# Mutating a nanobody against a DUF3240 domain-containing protein

The target is a DUF3240 domain-containing protein from a Spirochaetaceae bacterium.

Target sequence: MDVTRTEIIANRALEEDIIERLREHGVPPLYTKVPAVHGAGSSGERHGDHVWPEENVLFLFYTDGAVARTIVDVVRSIKRQYPDTGVKLYQYQVDAIVL

Starting nanobody, numbered sequentially along the chain: QVQLQESGGGLVQAGGSLRLSCAASGQTDNVVWMGWFRQAPGKEREFVALISLSSGSTYYADSVQGRFTISRDNAETTVYLQMNSLKPEDTAVYYCAAYQLDPYFPYILYQYWGQGTQVTVSS

The two are predicted to dock like this:
Amino acid sequence: MDVTRTEIIANRALEEDIIERLREHGVPPLYTKVPAVHGAGSSGERHGDHVWPEENVLFLFYTDGAVARTIVDVVRSIKRQYPDTGVKLYQYQVDAIVL
Amino acid sequence: QVQLQESGGGLVQAGGSLRLSCAASGQTDNVVWMGWFRQAPGKEREFVALISLSSGSTYYADSVQGRFTISRDNAETTVYLQMNSLKPEDTAVYYCAAYQLDPYFPYILYQYWGQGTQVTVSS
């Protein structure tokens, strides 16, 4: 069976909005959340002279394709509502190896 | 494989009540959440209610909060949706969903859908 790993890396300010939006889309709270102390690259203006430290949160999901697609829709809705705030989504097809 | 069978849909007048049932069958071990979604003509499928079979925790869409109640029967792997104070806006096909954890990789989540049951609320 195909397994999709979905990663959401988001500014900590969006953490509660992501959780609530997942709930509103009927995604059960069955994910791993890793708070990060230091985040990769704030995306200020390309010509900006300063970098602000960011605190990000990481959500990890391992699901079938249908749930993975719903998670993409959640993140798209977040990005539309908060277009200037950092949120990234990555998806991978993975093999679950029986040991 | 999990198979879901909904029942209890029908035609009801506004202000009335209906109770939907969804029974899961097949390999139902590790089904941990069940819930309801609905789809009205020309609209996207939307979340209605969700319940944990382990804890009994429930979640509802804002549009149904206070009018709909989801409940469970873990012995039968069955959930119910009690729909009170029905409005014409509640007219939709109601789909049962179930969420199962992989028995060997318990962090992998699979989703299953029922065939849907029609609910029509007339004014």

All structures and effects on binding described here are computed predictions, not measurements.

## Trial 1

In this binder, phenylalanine in place of Trp33, tyrosine in place of Phe105 and arginine in place of Gln111 together reduce predicted binding. In CDR1, Phe33 still lies against target Pro28, Pro29 and Leu30. In CDR3, Tyr105 adds a hydrogen bond to the backbone of target Val98, and Arg111 adds one to target Thr70. However, binder Tyr104 loses its bond to the backbone of target Leu99. No single mutation can be blamed, and the starting nanobody remains the parent sequence.

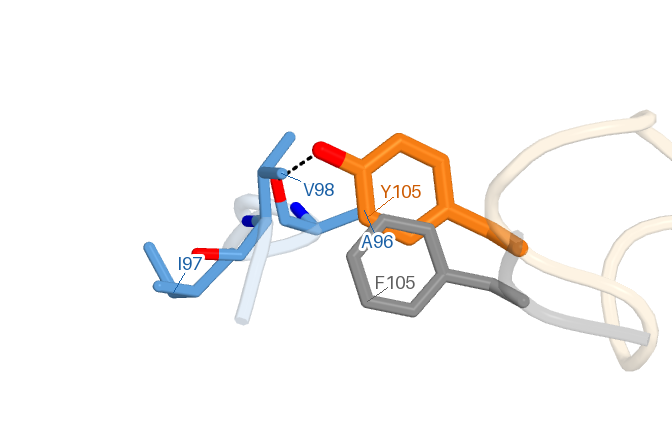
Tyrosine in place of Phe105 beside target Ala96, Ile97 and Val98, with the old side chain gray, the new one orange and target residues blue. Only one of the repeated predictions is pictured each time, with dashes for its possible hydrogen bonds; some don't hold up in repeat predictions, and the text doesn't count them.

## Trial 2

Carrying glutamine in place of Tyr59, the binder is predicted to bind better than the parent sequence. This CDR2 position rests against target Arg23 before and after, and a flexible polar amide may suit that charged neighbor better than a bulky ring. Binder framework residue Phe47 now also reaches Arg23, while binder Leu109 loses contact with target Pro28. The mutation is carried forward.

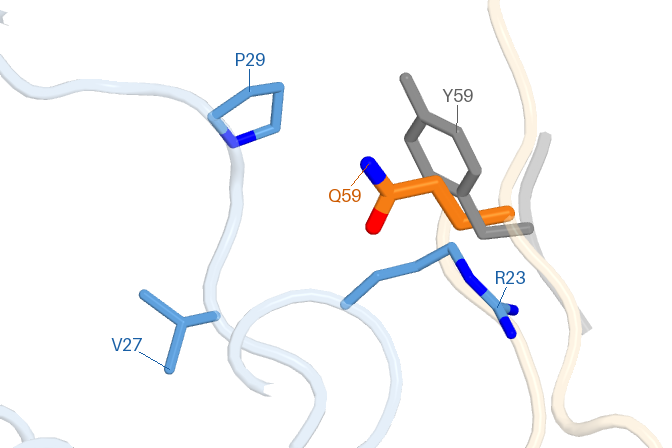
Glutamine in place of Tyr59, with target Arg23, Val27 and Pro29.

## Trial 3

With valine in place of Ile108, predicted binding to the target is worse. This CDR3 residue still meets target Val3 and Tyr62, but valine is one carbon smaller and probably fills the hydrophobic space less fully. Binder Tyr104 also loses contact with target Val98. Isoleucine stays.

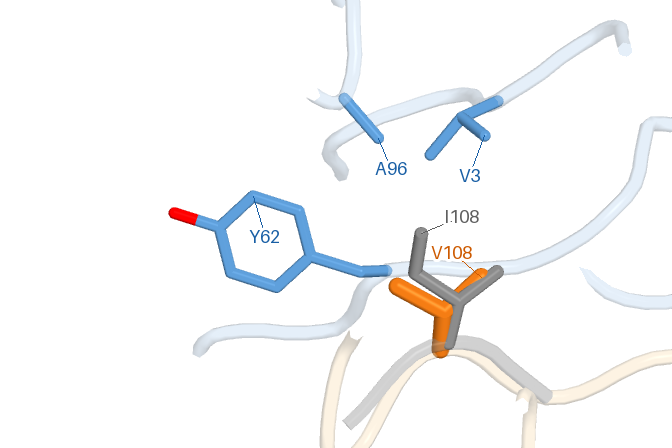
Valine in place of Ile108, with target Val3, Tyr62 and Ala96.

## Trial 4

When it comes to aspartate in place of Ser54, valine in place of Ile108 and glutamine in place of Tyr110, modelled binding gets worse. Position 54 in CDR2 has no lasting contact in either form. Val108 keeps its partners, Gln110 in CDR3 still meets target Met1, and binder Leu109 regains target Pro28. Valine is unfavorable alone and may contribute here too. The parent sequence stands.

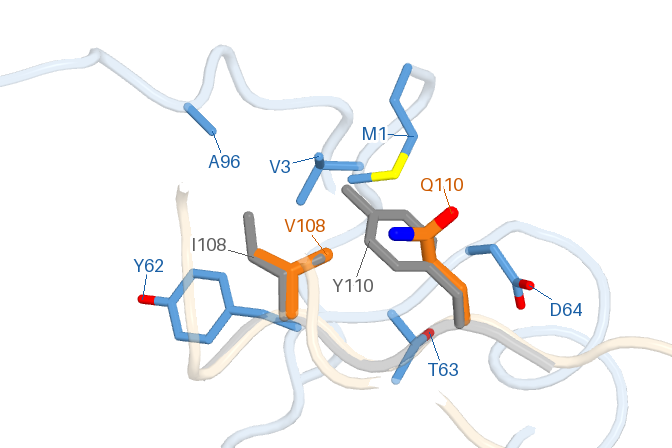
Valine in place of Ile108 and glutamine in place of Tyr110, with target Met1, Val3, Tyr62 and Asp64.

## Trial 5

The prediction for lysine in place of Tyr104, alanine in place of Pro106 and glutamine in place of Tyr110 is a setback. Lys104 only grazes target Val98, where the tyrosine rests, and Gln110 only grazes target Met1 and Asp64. Position 106 makes no stable contact, although removing proline could loosen CDR3. The loss of two aromatic contacts is a plausible cost, and none of the mutations is kept.

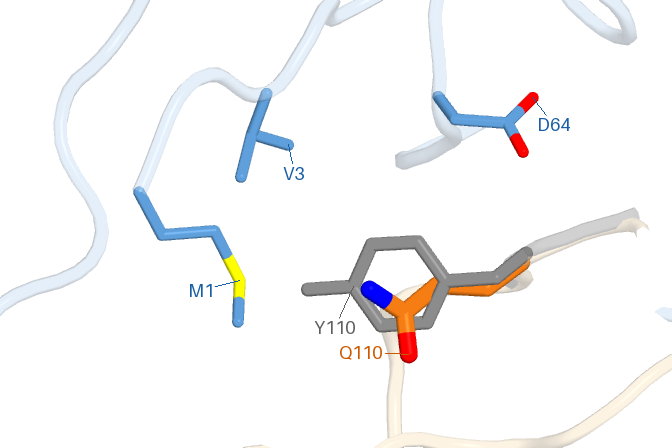
Glutamine in place of Tyr110, with target Met1, Val3 and Asp64.

## Trial 6

In this binder, lysine in place of Tyr104, alanine in place of Pro106 and valine in place of Ile108 reduce computed binding. Contact between position 104 and target Val98 again fades. Binder Phe105, Leu109 and Tyr110 gain contacts with target Met1, Pro28 and Asp64, respectively, so new contacts do not guarantee improvement. The smaller valine is again a suspect, and the set is discarded.

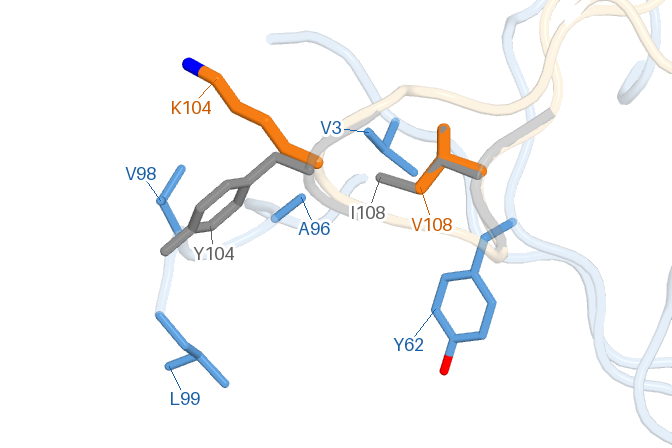
Valine in place of Ile108 and lysine in place of Tyr104, with target Val3, Tyr62, Val98 and Leu99.

## Trial 7

Carrying phenylalanine in place of each of Tyr107, Leu109 and Tyr110, the binder is predicted to be severely impaired relative to the parent sequence. It can no longer be placed reliably on the target. In the parent sequence, Tyr107 only brushes target Tyr62, whereas Leu109 sits against target Leu30 and forms backbone-to-backbone hydrogen bonds with target Tyr62 and Asp64. A bulky ring at 109 might disturb this pairing, although the two lost tyrosine hydroxyls could also matter. All three mutations are dropped.

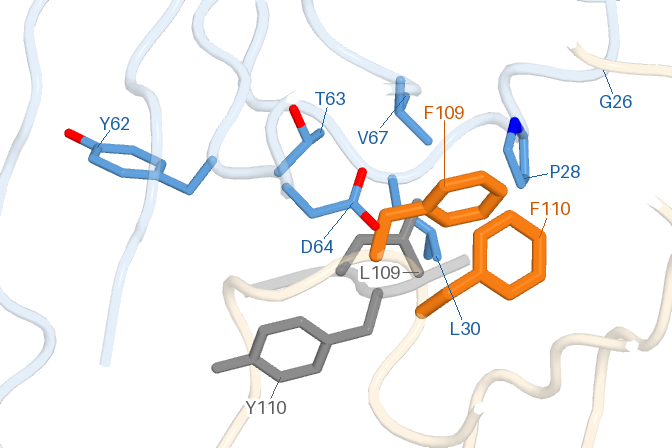
Phenylalanine in place of Leu109 and Tyr110, with target Pro28, Leu30, Tyr62 and Asp64.

## Trial 8

With glutamine alone in place of Tyr110, expected binding is worse. Contact with target Met1 persists, but binder Tyr104 loses target Val98. Methionine generally pairs well with aromatic rings, and an amide probably offers it a poorer surface. Tyrosine is retained.

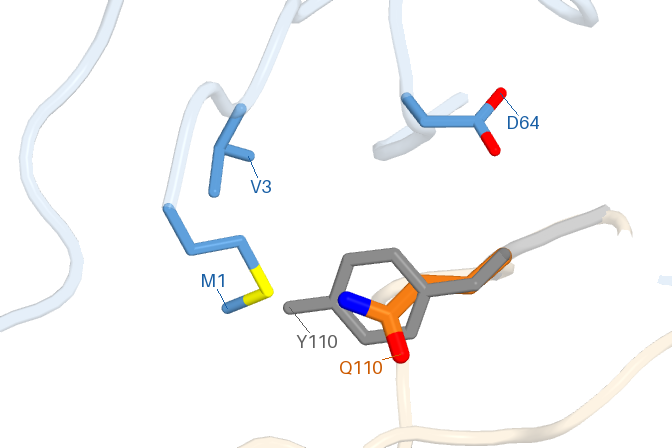
Glutamine in place of Tyr110, with target Met1, Val3 and Asp64.

## Trial 9

When it comes to arginine in place of Tyr110, predicted binding gets worse. Arginine still lies against target Met1, which binder Phe105 now touches too, but no salt bridge appears with nearby target Asp64. A long charged chain seems no substitute for the ring, and the parent sequence is unchanged.

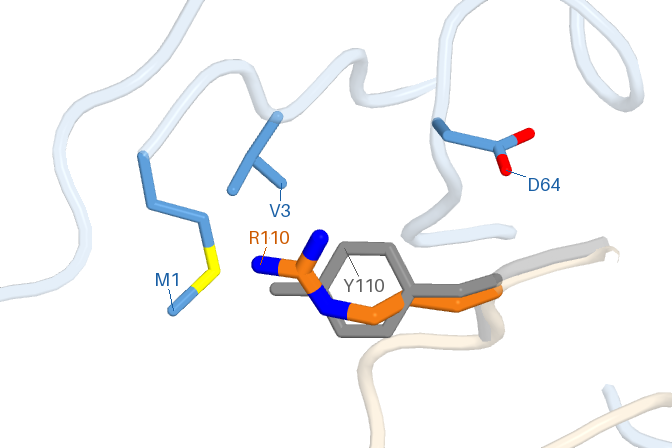
Arginine in place of Tyr110, with target Met1, Val3 and Asp64.

## Trial 10

The prediction for arginine in place of Gln100, lysine in place of Tyr104 and arginine in place of Gln111 is an improvement. Arg111 keeps its backbone hydrogen bond to target Asp64 and its contact with target Val67, and adds hydrogen bonds to target Thr70 and the backbone of target Ala66. Position 100 has no persistent contact before or after, Lys104 only skims target Val98, and binder Leu50 loses target Pro28.

Arginine's reach and hydrogen-bond donors make position 111 an attractive explanation. Yet it is not tested alone, and both Arg111 and Lys104 occur in earlier unfavorable combinations. All three CDR3 mutations enter the parent sequence together.

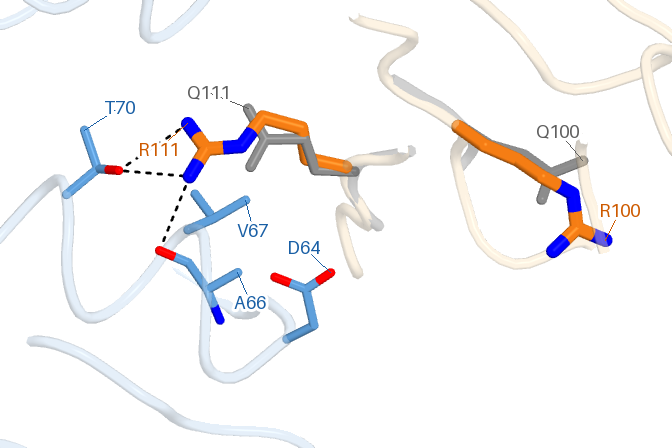
Arginine in place of Gln111 and Gln100, with target Asp64, Ala66, Val67 and Thr70.

## Trial 11

In this binder, asparagine in place of Tyr107 boosts predicted binding. Both side chains make only glancing contact with target Tyr62, so the contacts do not explain the gain. A small polar residue may simply suit this part of CDR3. The mutation is carried forward.

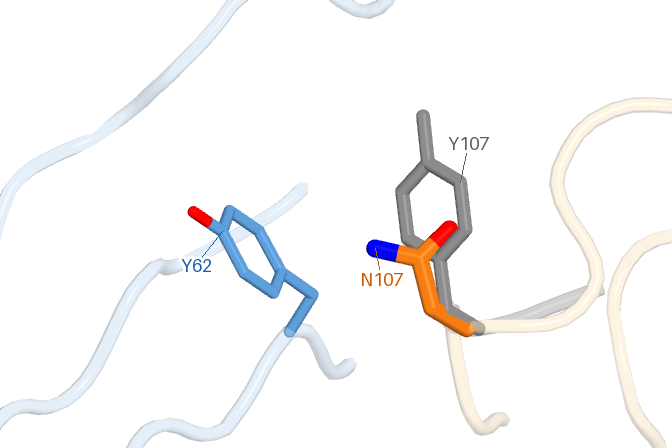
Asparagine in place of Tyr107, with target Tyr62.

## Trial 12

Carrying asparagine in place of Leu50, proline in place of Ile108 and glycine in place of Leu109, the binder is predicted to bind less well than the parent sequence. It shifts on the target, and Asn50 in CDR2 scarcely reaches target Gly26. Gly109 gives up leucine's contacts with target Pro28 and Leu30, along with its backbone pairing. Pro108 now bonds to the backbone of target Asp64 but leaves target Val3.

Binder Tyr99 also loses its hydrogen bond to target Gly26. New contacts, including those between binder Asp62 and target Glu24, apparently do not compensate, and the mutations are dropped.

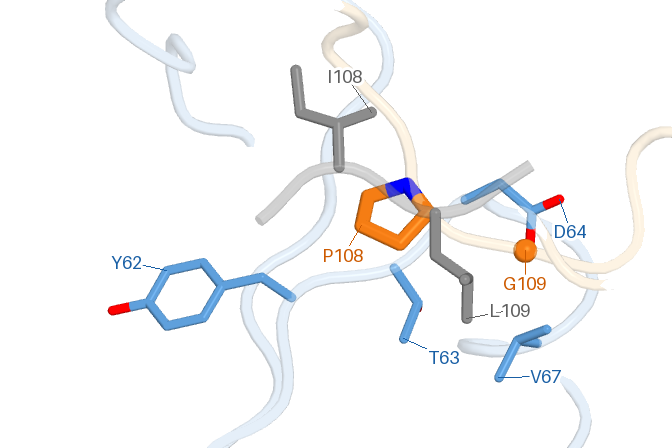
Proline in place of Ile108 and glycine in place of Leu109, with the old binder laid onto the new pose beside target Tyr62, Thr63, Asp64 and Val67.

## Trial 13

With proline in place of Tyr110, modelled binding is far worse, and no dependable bound structure emerges. The tyrosine in the parent sequence lies against target Met1 and Asp64. Proline removes that aromatic surface and constrains the backbone, which may disrupt the hydrogen bonds made by binder residues 109 and 111 on either side. Tyrosine stays.

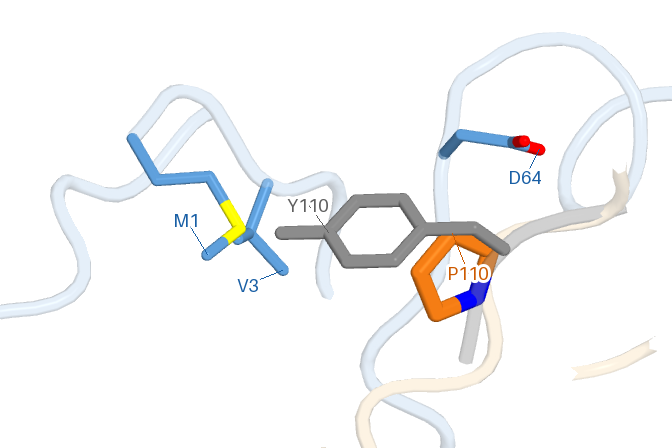
Proline in place of Tyr110, with target Met1, Val3 and Asp64.

## Trial 14

When it comes to aspartate in place of Tyr99, asparagine in place of Tyr110 and histidine in place of Arg111, predicted binding gets much worse. The complex is too uncertain for new contacts to be assigned. The replaced CDR3 residues engage the target around Gly26, Met1 and Thr70, respectively, so several supports probably disappear at once. The parent sequence stands.

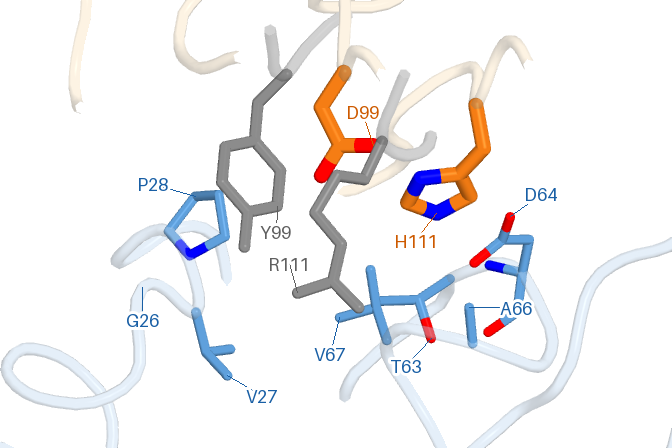
Histidine in place of Arg111 and aspartate in place of Tyr99, with target Gly26, Pro28, Asp64, Ala66 and Val67.

## Trial 15

The prediction for arginine in place of Tyr99 is a large setback, with no trustworthy placement on the target. Tyrosine hydrogen-bonds to the backbone of target Gly26 and rests against target Pro28. Arginine can also donate hydrogen bonds, so the loss suggests that this site needs the rigid ring or tolerates charge poorly. The mutation is rejected.

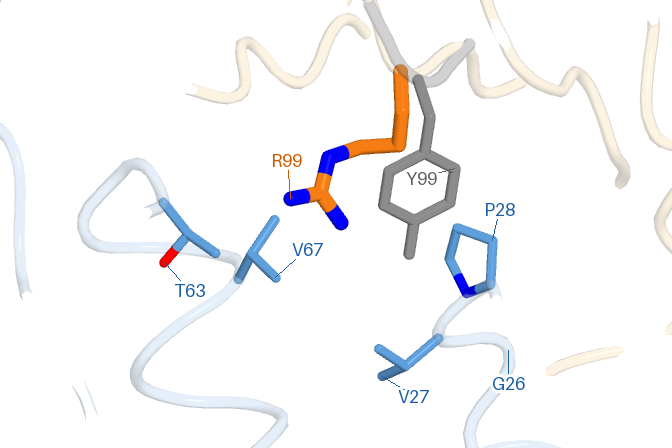
Arginine in place of Tyr99, with the variant laid onto the earlier design's pose beside target Gly26, Val27 and Pro28.

## Trial 16

In this binder, arginine in place of Phe105 reduces predicted binding. Arginine keeps contact with target Ala96 and Val98 and adds a hydrogen bond to the Ala96 backbone, but loses target Ile97. This hydrophobic stretch appears to favor a nonpolar ring over an added polar bond, which is also consistent with Trial 1. Phenylalanine is retained.

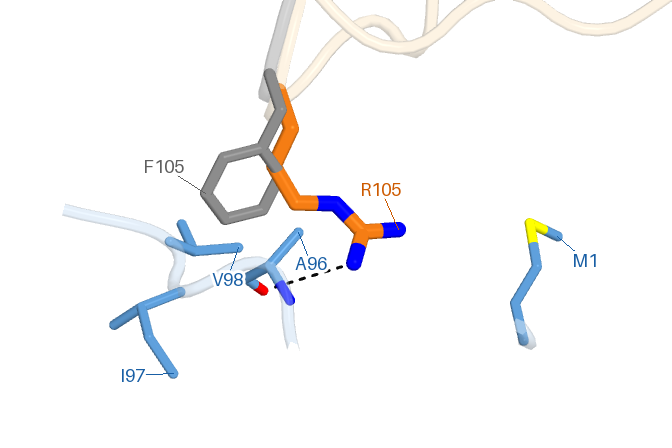
Arginine in place of Phe105, with target Met1, Ala96, Ile97 and Val98.

## What the target wants from a binder

The best design is that of Trial 11, which is predicted to bind far better than the starting nanobody. It carries Gln59, Arg100, Lys104, Asn107 and Arg111.

Final sequence: QVQLQESGGGLVQAGGSLRLSCAASGQTDNVVWMGWFRQAPGKEREFVALISLSSGSTQYADSVQGRFTISRDNAETTVYLQMNSLKPEDTAVYYCAAYRLDPKFPNILYRYWGQGTQVTVSS

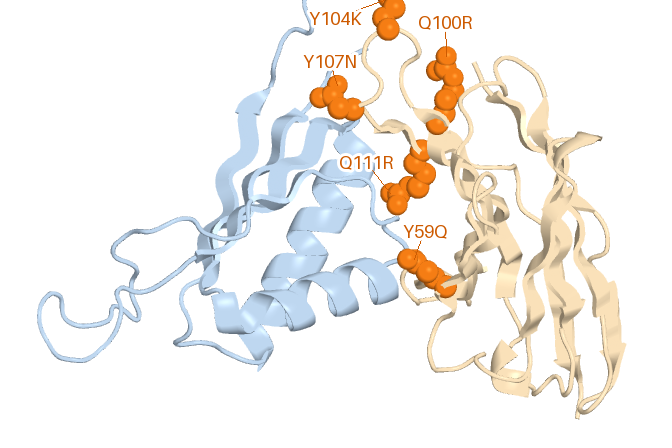
The final complex, with the target pale blue, the binder pale orange and side chains that differ from the start as orange spheres.

The predictions favor an interface carried mainly by CDR3. They prefer tyrosine at 99 against target Gly26 and Pro28, phenylalanine at 105 against target Ala96 to Val98, and isoleucine at 108 against target Val3 and Tyr62. Binder Leu109 supplies hydrophobic contact and backbone pairing with target Tyr62 and Asp64, while binder Tyr110 offers target Met1 a ring. Outside CDR3, binder Trp33, Phe37, Phe47 and Leu50 present nonpolar surfaces to the target between Glu24 and Leu30, although none is tested alone.

Polar side chains are favored elsewhere on the binder: glutamine at 59, asparagine at 107 and, in company with Arg100 and Lys104, arginine at 111 reaching target Ala66 and Thr70. The predictions argue against shortening binder Ile108, exchanging the rings at 99, 105 or 110 for charged or small polar groups, and introducing proline or glycine into the stretch from 108 to 110.